# Nanobody substitutions against endonuclease MutS2

Target, bacterial endonuclease MutS2: MEKGAPPPAAVAIAAPPAPARPAEEIEVRGLTVDEALPLVESYLDTAFRAGLERVRIVHGKGSGTLRRVVRETLSRHPLVKSYATAPPQQGGEGVTVVELAR

Starting nanobody, numbered sequentially along its chain: EVQLVESGGGLVQPGRSLTLSCAASGFTNTIPLSGWYRQAPGKQRELVAAIVNDFLYYADSVKGRFTISRDNAKNSIYLQMNSLRPEDTALYYCARIVLYSSGGSERYWGQGTQVTVSS

All structures and effects on binding here are computational predictions, not measurements.

## The binder's CDR3 and CDR2 loops

Would the I97→P mutant bind the target more weakly than the starting nanobody, or more strongly?

Result: More weakly, by prediction. I97 in CDR3 rests against target E35, and the mutant has no reliable binding pose. Proline may distort the backbone that supports this contact. The start remains the running best.

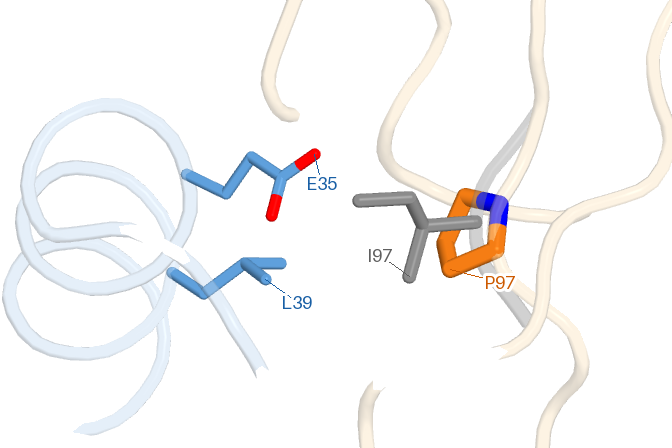
I97→P overlaid on the earlier pose, with the old side chain gray, the new one orange, and target E35 and L39 blue. Each close-up shows one of several predicted models, with close polar atoms joined by dashes; only those that persist from model to model count as bonds in the text.

Which word fits the G104→S mutant's binding: stronger or weaker?

Result: Weaker, by a large predicted margin. G104 in CDR3 only grazes target E27, yet with serine the binder cannot be placed confidently. The loop may need a bend that glycine adopts more easily.

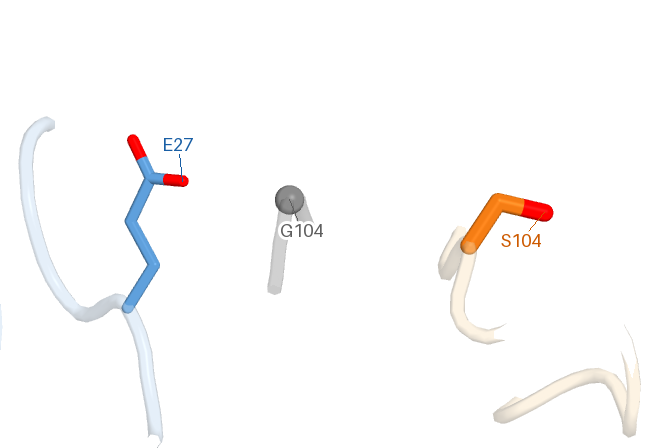
G104→S overlaid on the earlier pose, beside target E27.

Imagine a binder differing from the running best only by D54→W + Y57→N. How would its affinity compare?

Result: Lower predicted affinity, with an uncertain pose. In CDR2, D54 hardly reaches target R49, whereas Y57 hydrogen-bonds to target D34 and packs against D34 and P38. Losing the tyrosine is a plausible cause, but the two substitutions cannot be separated here.

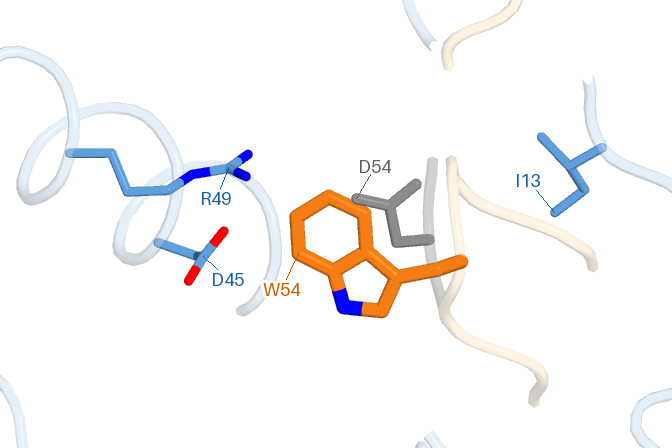
D54→W overlaid on the earlier pose, with target I13, D45 and R49.

## Around target E35 and L39

Does the P32→I mutant retain less affinity than the running best?

Result: No, it is predicted to hold more, and it becomes the running best. P32 in CDR1 lies against target L39, but I32 keeps no consistent contact and the binder shifts. The contacts do not explain the gain, though removing proline may let the loop settle better.

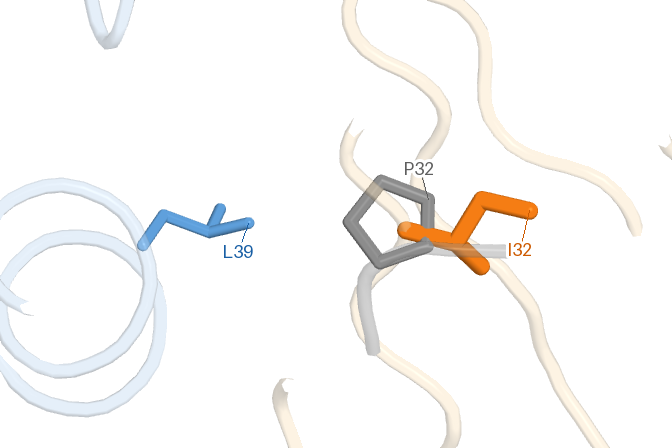
P32→I beside target L39.

Does L33→I + I97→Y make this a better or a worse binder?

Result: A far worse binder, as modelled. Binder L33 packs against target E35 and L39, and binder I97 against target L31 and E35. The mutant finds no convincing pose. Altered branching, a bulky ring or both may crowd this patch.

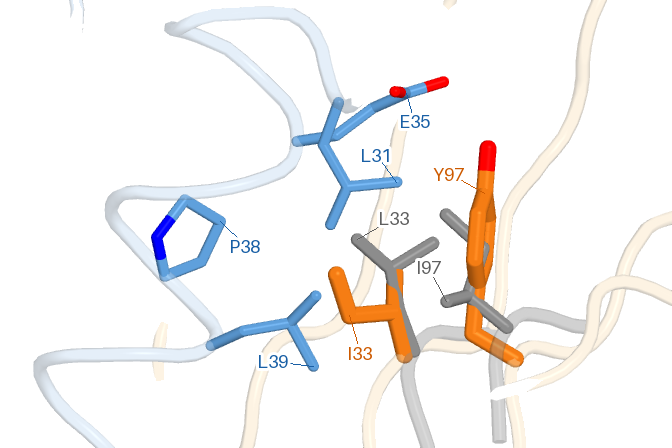
L33→I + I97→Y overlaid on the earlier pose, with target L31, E35, P38 and L39.

Does the L33→M mutant lose affinity for the target?

Result: Yes, a loss is predicted. Methionine keeps leucine's contact with target L39 but gives up E35 as the binder moves. Leucine's shape probably suits this CDR1 position better than a longer, more flexible chain does.

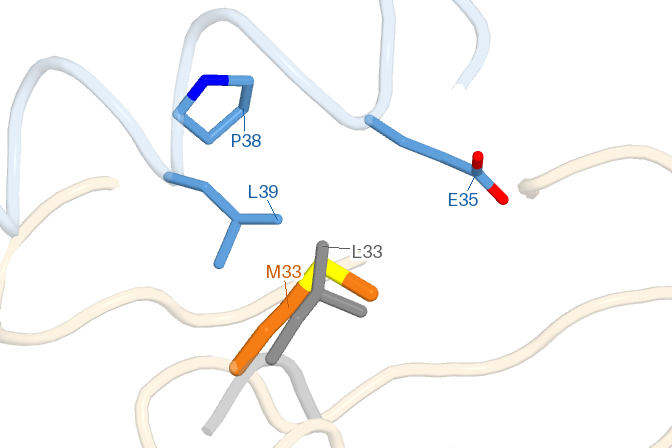
L33→M with target E35, P38 and L39.

Would the S101→V + R107→M mutant bind more weakly than the running best, or more strongly?

Result: Much more weakly, by prediction, with no dependable pose. In CDR3, S101 only brushes target A23, while R107 forms a salt bridge with target E35. Uncharged methionine cannot replace that bridge, a likely cost, although valine may contribute too.

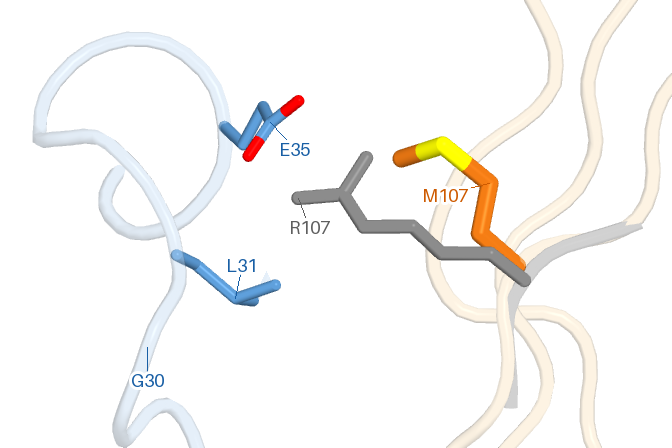
R107→M overlaid on the earlier pose, with target G30, L31 and E35.

## The edge of CDR1 and the face of CDR2

Which word fits the N29→G mutant's binding: stronger or weaker?

Result: Weaker, and the computed drop is large. N29 in CDR1 skims target P17, A18 and A20, and the mutant's placement is uncertain. Such light contacts do not explain the loss; glycine may leave the loop too floppy.

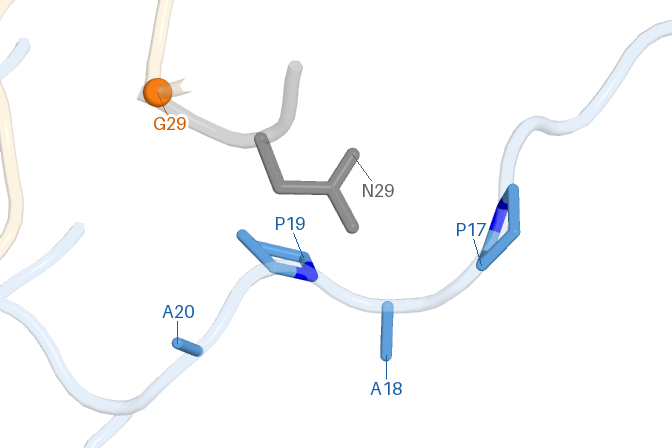
N29→G overlaid on the earlier pose, with target P17, A18, P19 and A20.

Suppose the running best changes only by F55→W. How would its affinity compare?

Result: Lower, as computed. F55 in CDR2 lies against E41 and S42 on the target helix. Tryptophan keeps only S42 in a shifted pose, suggesting that its larger ring fits this surface less well.

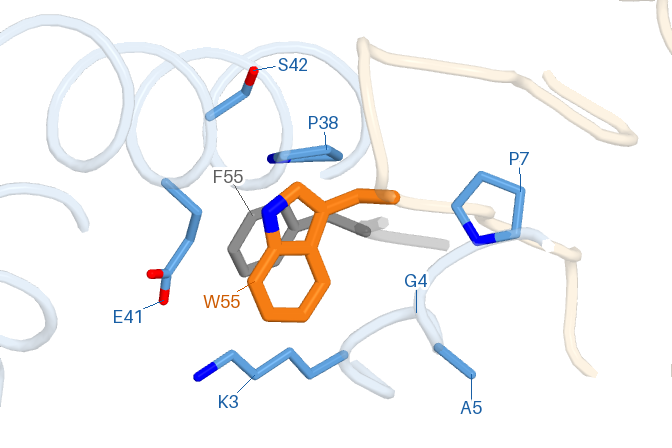
F55→W with target residues including P38, E41 and S42.

Does the V52→D mutant retain less affinity than the running best?

Result: Yes, it is expected to retain far less. V52 in CDR2 nestles against target P38, L39 and S42, and with aspartate no reliable pose emerges. Burying a charge against this largely nonpolar patch is probably costly.

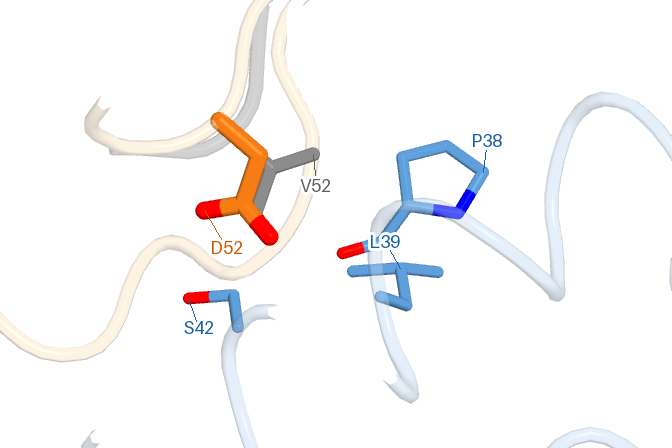
V52→D overlaid on the earlier pose, with target P38, L39 and S42.

Does Y57→A make the binder better or worse?

Result: Worse, by prediction. Binder Y57 both packs against and hydrogen-bonds to target D34. Alanine holds no lasting contact, and the pose moves. Tyrosine's reach and hydroxyl therefore seem useful, consistent with the earlier mutant containing Y57→N.

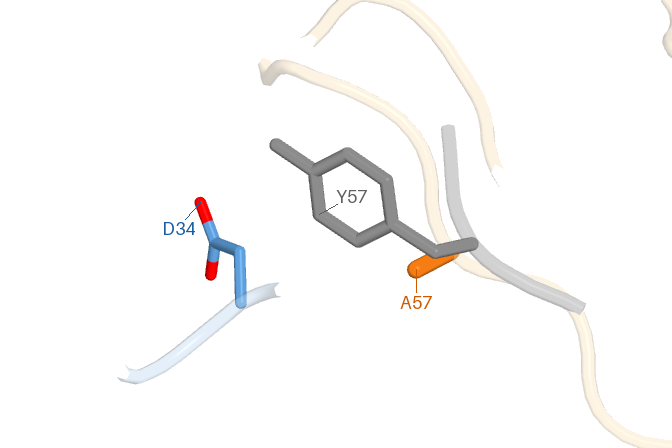
Y57→A beside target D34.

## CDR3 along the target's strand and loops

Does the S105→K mutant lose affinity for the target?

Result: No, it gains predicted affinity, and K105 joins I32 in the running best. Binder S105 scarcely meets target E27. In an adjusted pose, lysine hydrogen-bonds to the backbone of target R29 and leans on target L31, so its reach may matter more than its charge.

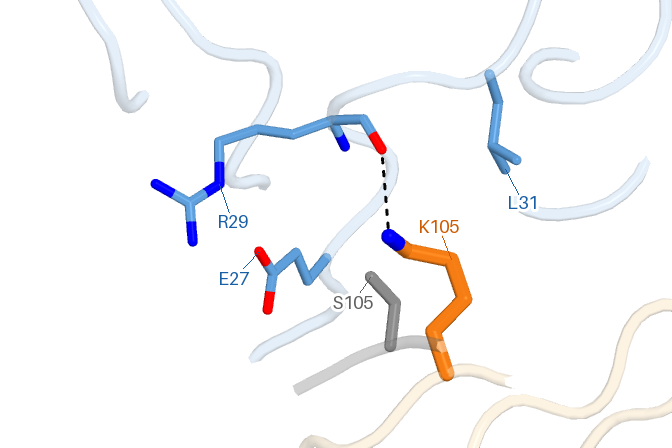
S105→K with target E27, R29 and L31.

Would the S101→M + R107→S mutant bind more weakly than the running best, or more strongly?

Result: More weakly, as modelled. Where binder S101 grazes target A23, M101 packs against P22 and forms a backbone-to-backbone hydrogen bond with A23. Binder S107, however, has no stable contact to replace the salt bridge to target E35. As the pose shifts, binder I97 gains target L31 and binder F55 loses target D45. The new contacts apparently do not repay the losses.

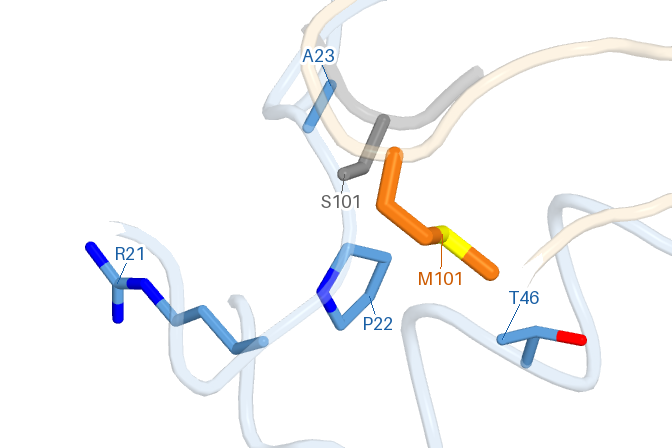
S101→M with target R21, P22, A23 and T46, the old binder overlaid on the new pose.

## CDR2 and the target helix

Which word fits the D54→G mutant's binding: stronger or weaker?

Result: Weaker, by a wide computed margin. Binder D54 makes only glancing contact with target I13, yet the mutant lacks a trustworthy pose. The contacts offer no explanation; aspartate may help shape the CDR2 turn.

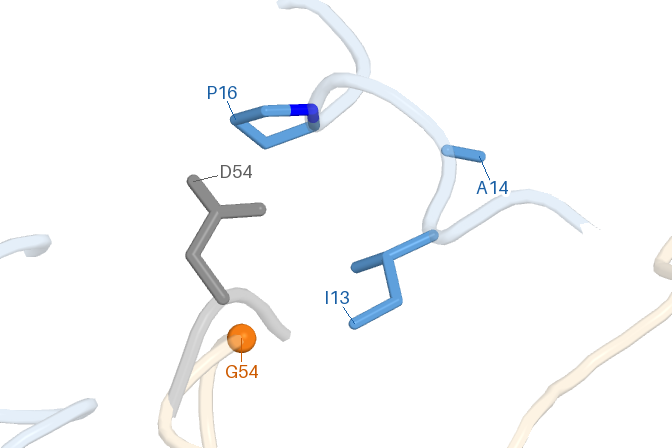
D54→G overlaid on the earlier pose, with target I13, A14 and P16.

Imagine the running best with F55→Y as its only change. How would its affinity compare?

Result: Predicted affinity is roughly unchanged, so F55 stays. In a shifted pose, tyrosine keeps the contacts with target E41, S42 and D45, adds P38, and hydrogen-bonds to D45. The cost of stripping water from these polar groups may cancel the benefit.

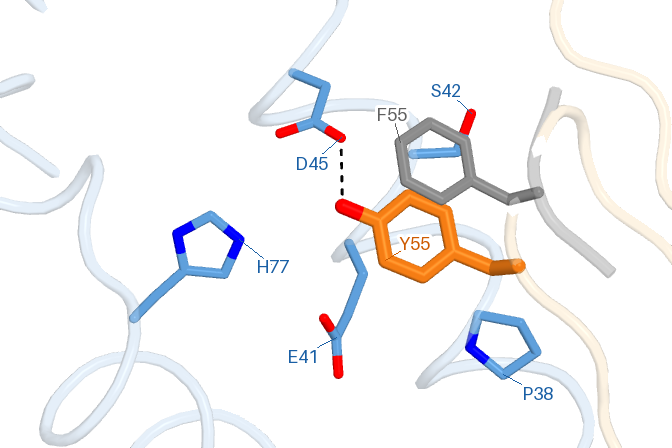
F55→Y with target P38, E41, S42, D45 and H77.

Does N53→V + L56→V give a better or a worse binder?

Result: A much worse binder is predicted. Binder N53 hydrogen-bonds to target S42, which V53 merely brushes. Binder L56 lightly touches target I13, while V56 has no steady partner, and the pose changes. Either β-branched valine could strain the turn, but neither is tested alone.

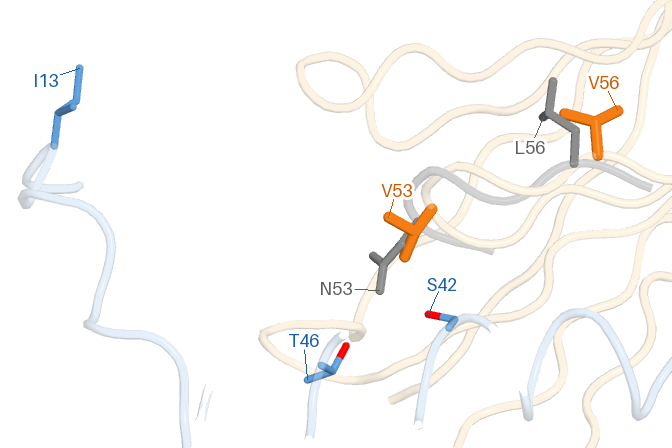
N53→V + L56→V with target I13, S42 and T46.

Does the V52→A mutant lose affinity for the target?

Result: No, it is predicted to gain, and A52 enters the running best. Alanine keeps valine's contacts with target P38 and L39 but not S42. The binder resettles: its L33 and F55 gain target P38, and its I97 gains target L31. Meanwhile, binder L47 leaves target E35, and binder N53 loses its hydrogen bond to target S42, which thus seems dispensable. A smaller nonpolar side chain may let its neighbors pack more closely.

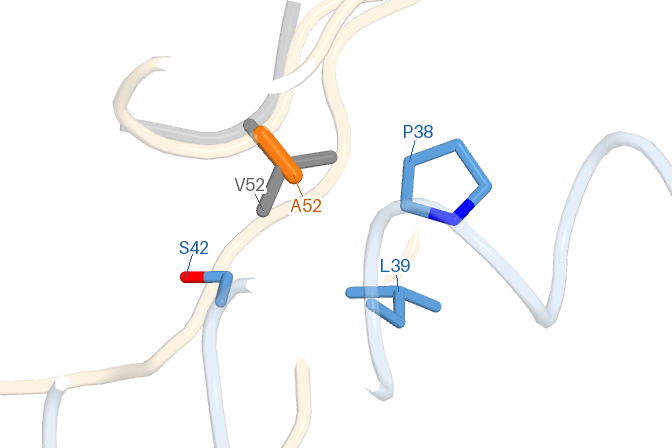
V52→A with target P38, L39 and S42.

## The binder's CDR1 and CDR3 loops

Would the I32→N + K105→N mutant bind more weakly than the running best, or more strongly?

Result: More strongly, by prediction, and both substitutions are kept. Binder position 32 only grazes target L39 before and after. Like K105, N105 contacts target L31 and hydrogen-bonds to the R29 backbone, but it trades packing against E27 for a hydrogen bond to that residue's backbone. Binder G104 also gains a backbone hydrogen bond to target E27. This network may explain the gain, though neither substitution is isolated.

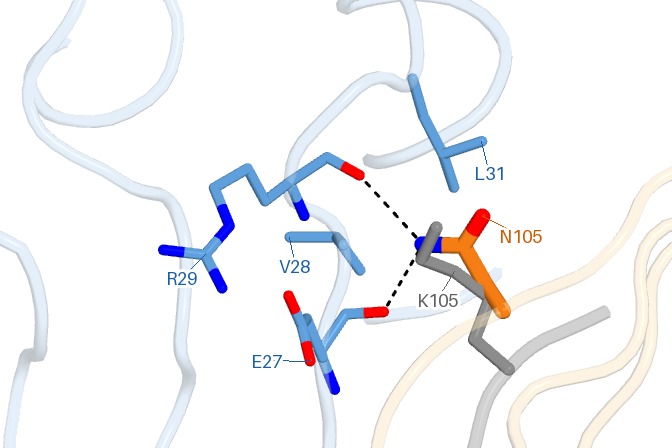
K105→N with target E27, V28, R29 and L31.

## The whole interface

The overall best design carries P32→N + V52→A + S105→N relative to the start. It is predicted to bind far better, with a confidently modelled interface.

Its sequence: EVQLVESGGGLVQPGRSLTLSCAASGFTNTINLSGWYRQAPGKQRELVAAIANDFLYYADSVKGRFTISRDNAKNSIYLQMNSLRPEDTALYYCARIVLYSSGGNERYWGQGTQVTVSS

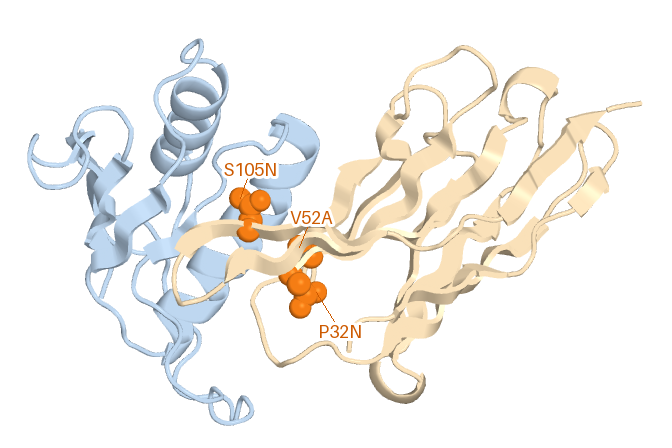
The final complex, with the target pale blue, the binder pale orange, and side chains that differ from the start as orange spheres.

The predictions favor well-fitted nonpolar side chains around target P38 and L39: leucine at binder position 33, a small alanine at 52 and isoleucine at 97. Phenylalanine or tyrosine at 55 covers the adjoining helix surface. Binder I31 and L99 extend this packing, though neither is varied.

For the target's acidic residues, they favor polar partners, with binder Y57 on target D34 and binder R107 on target E35, alongside the unvaried framework Y37. At binder position 105, they favor a hydrogen-bonding side chain that reaches the target backbone around E27 and R29.

They disfavor a negative charge at binder position 52, tryptophan at 55, methionine at 33, proline at 97 and the removal of Y57. Both paired mutants lacking R107 also fare worse. Finally, they favor keeping binder N29, D54 and G104, which hardly touch the target but may hold the loops in shape.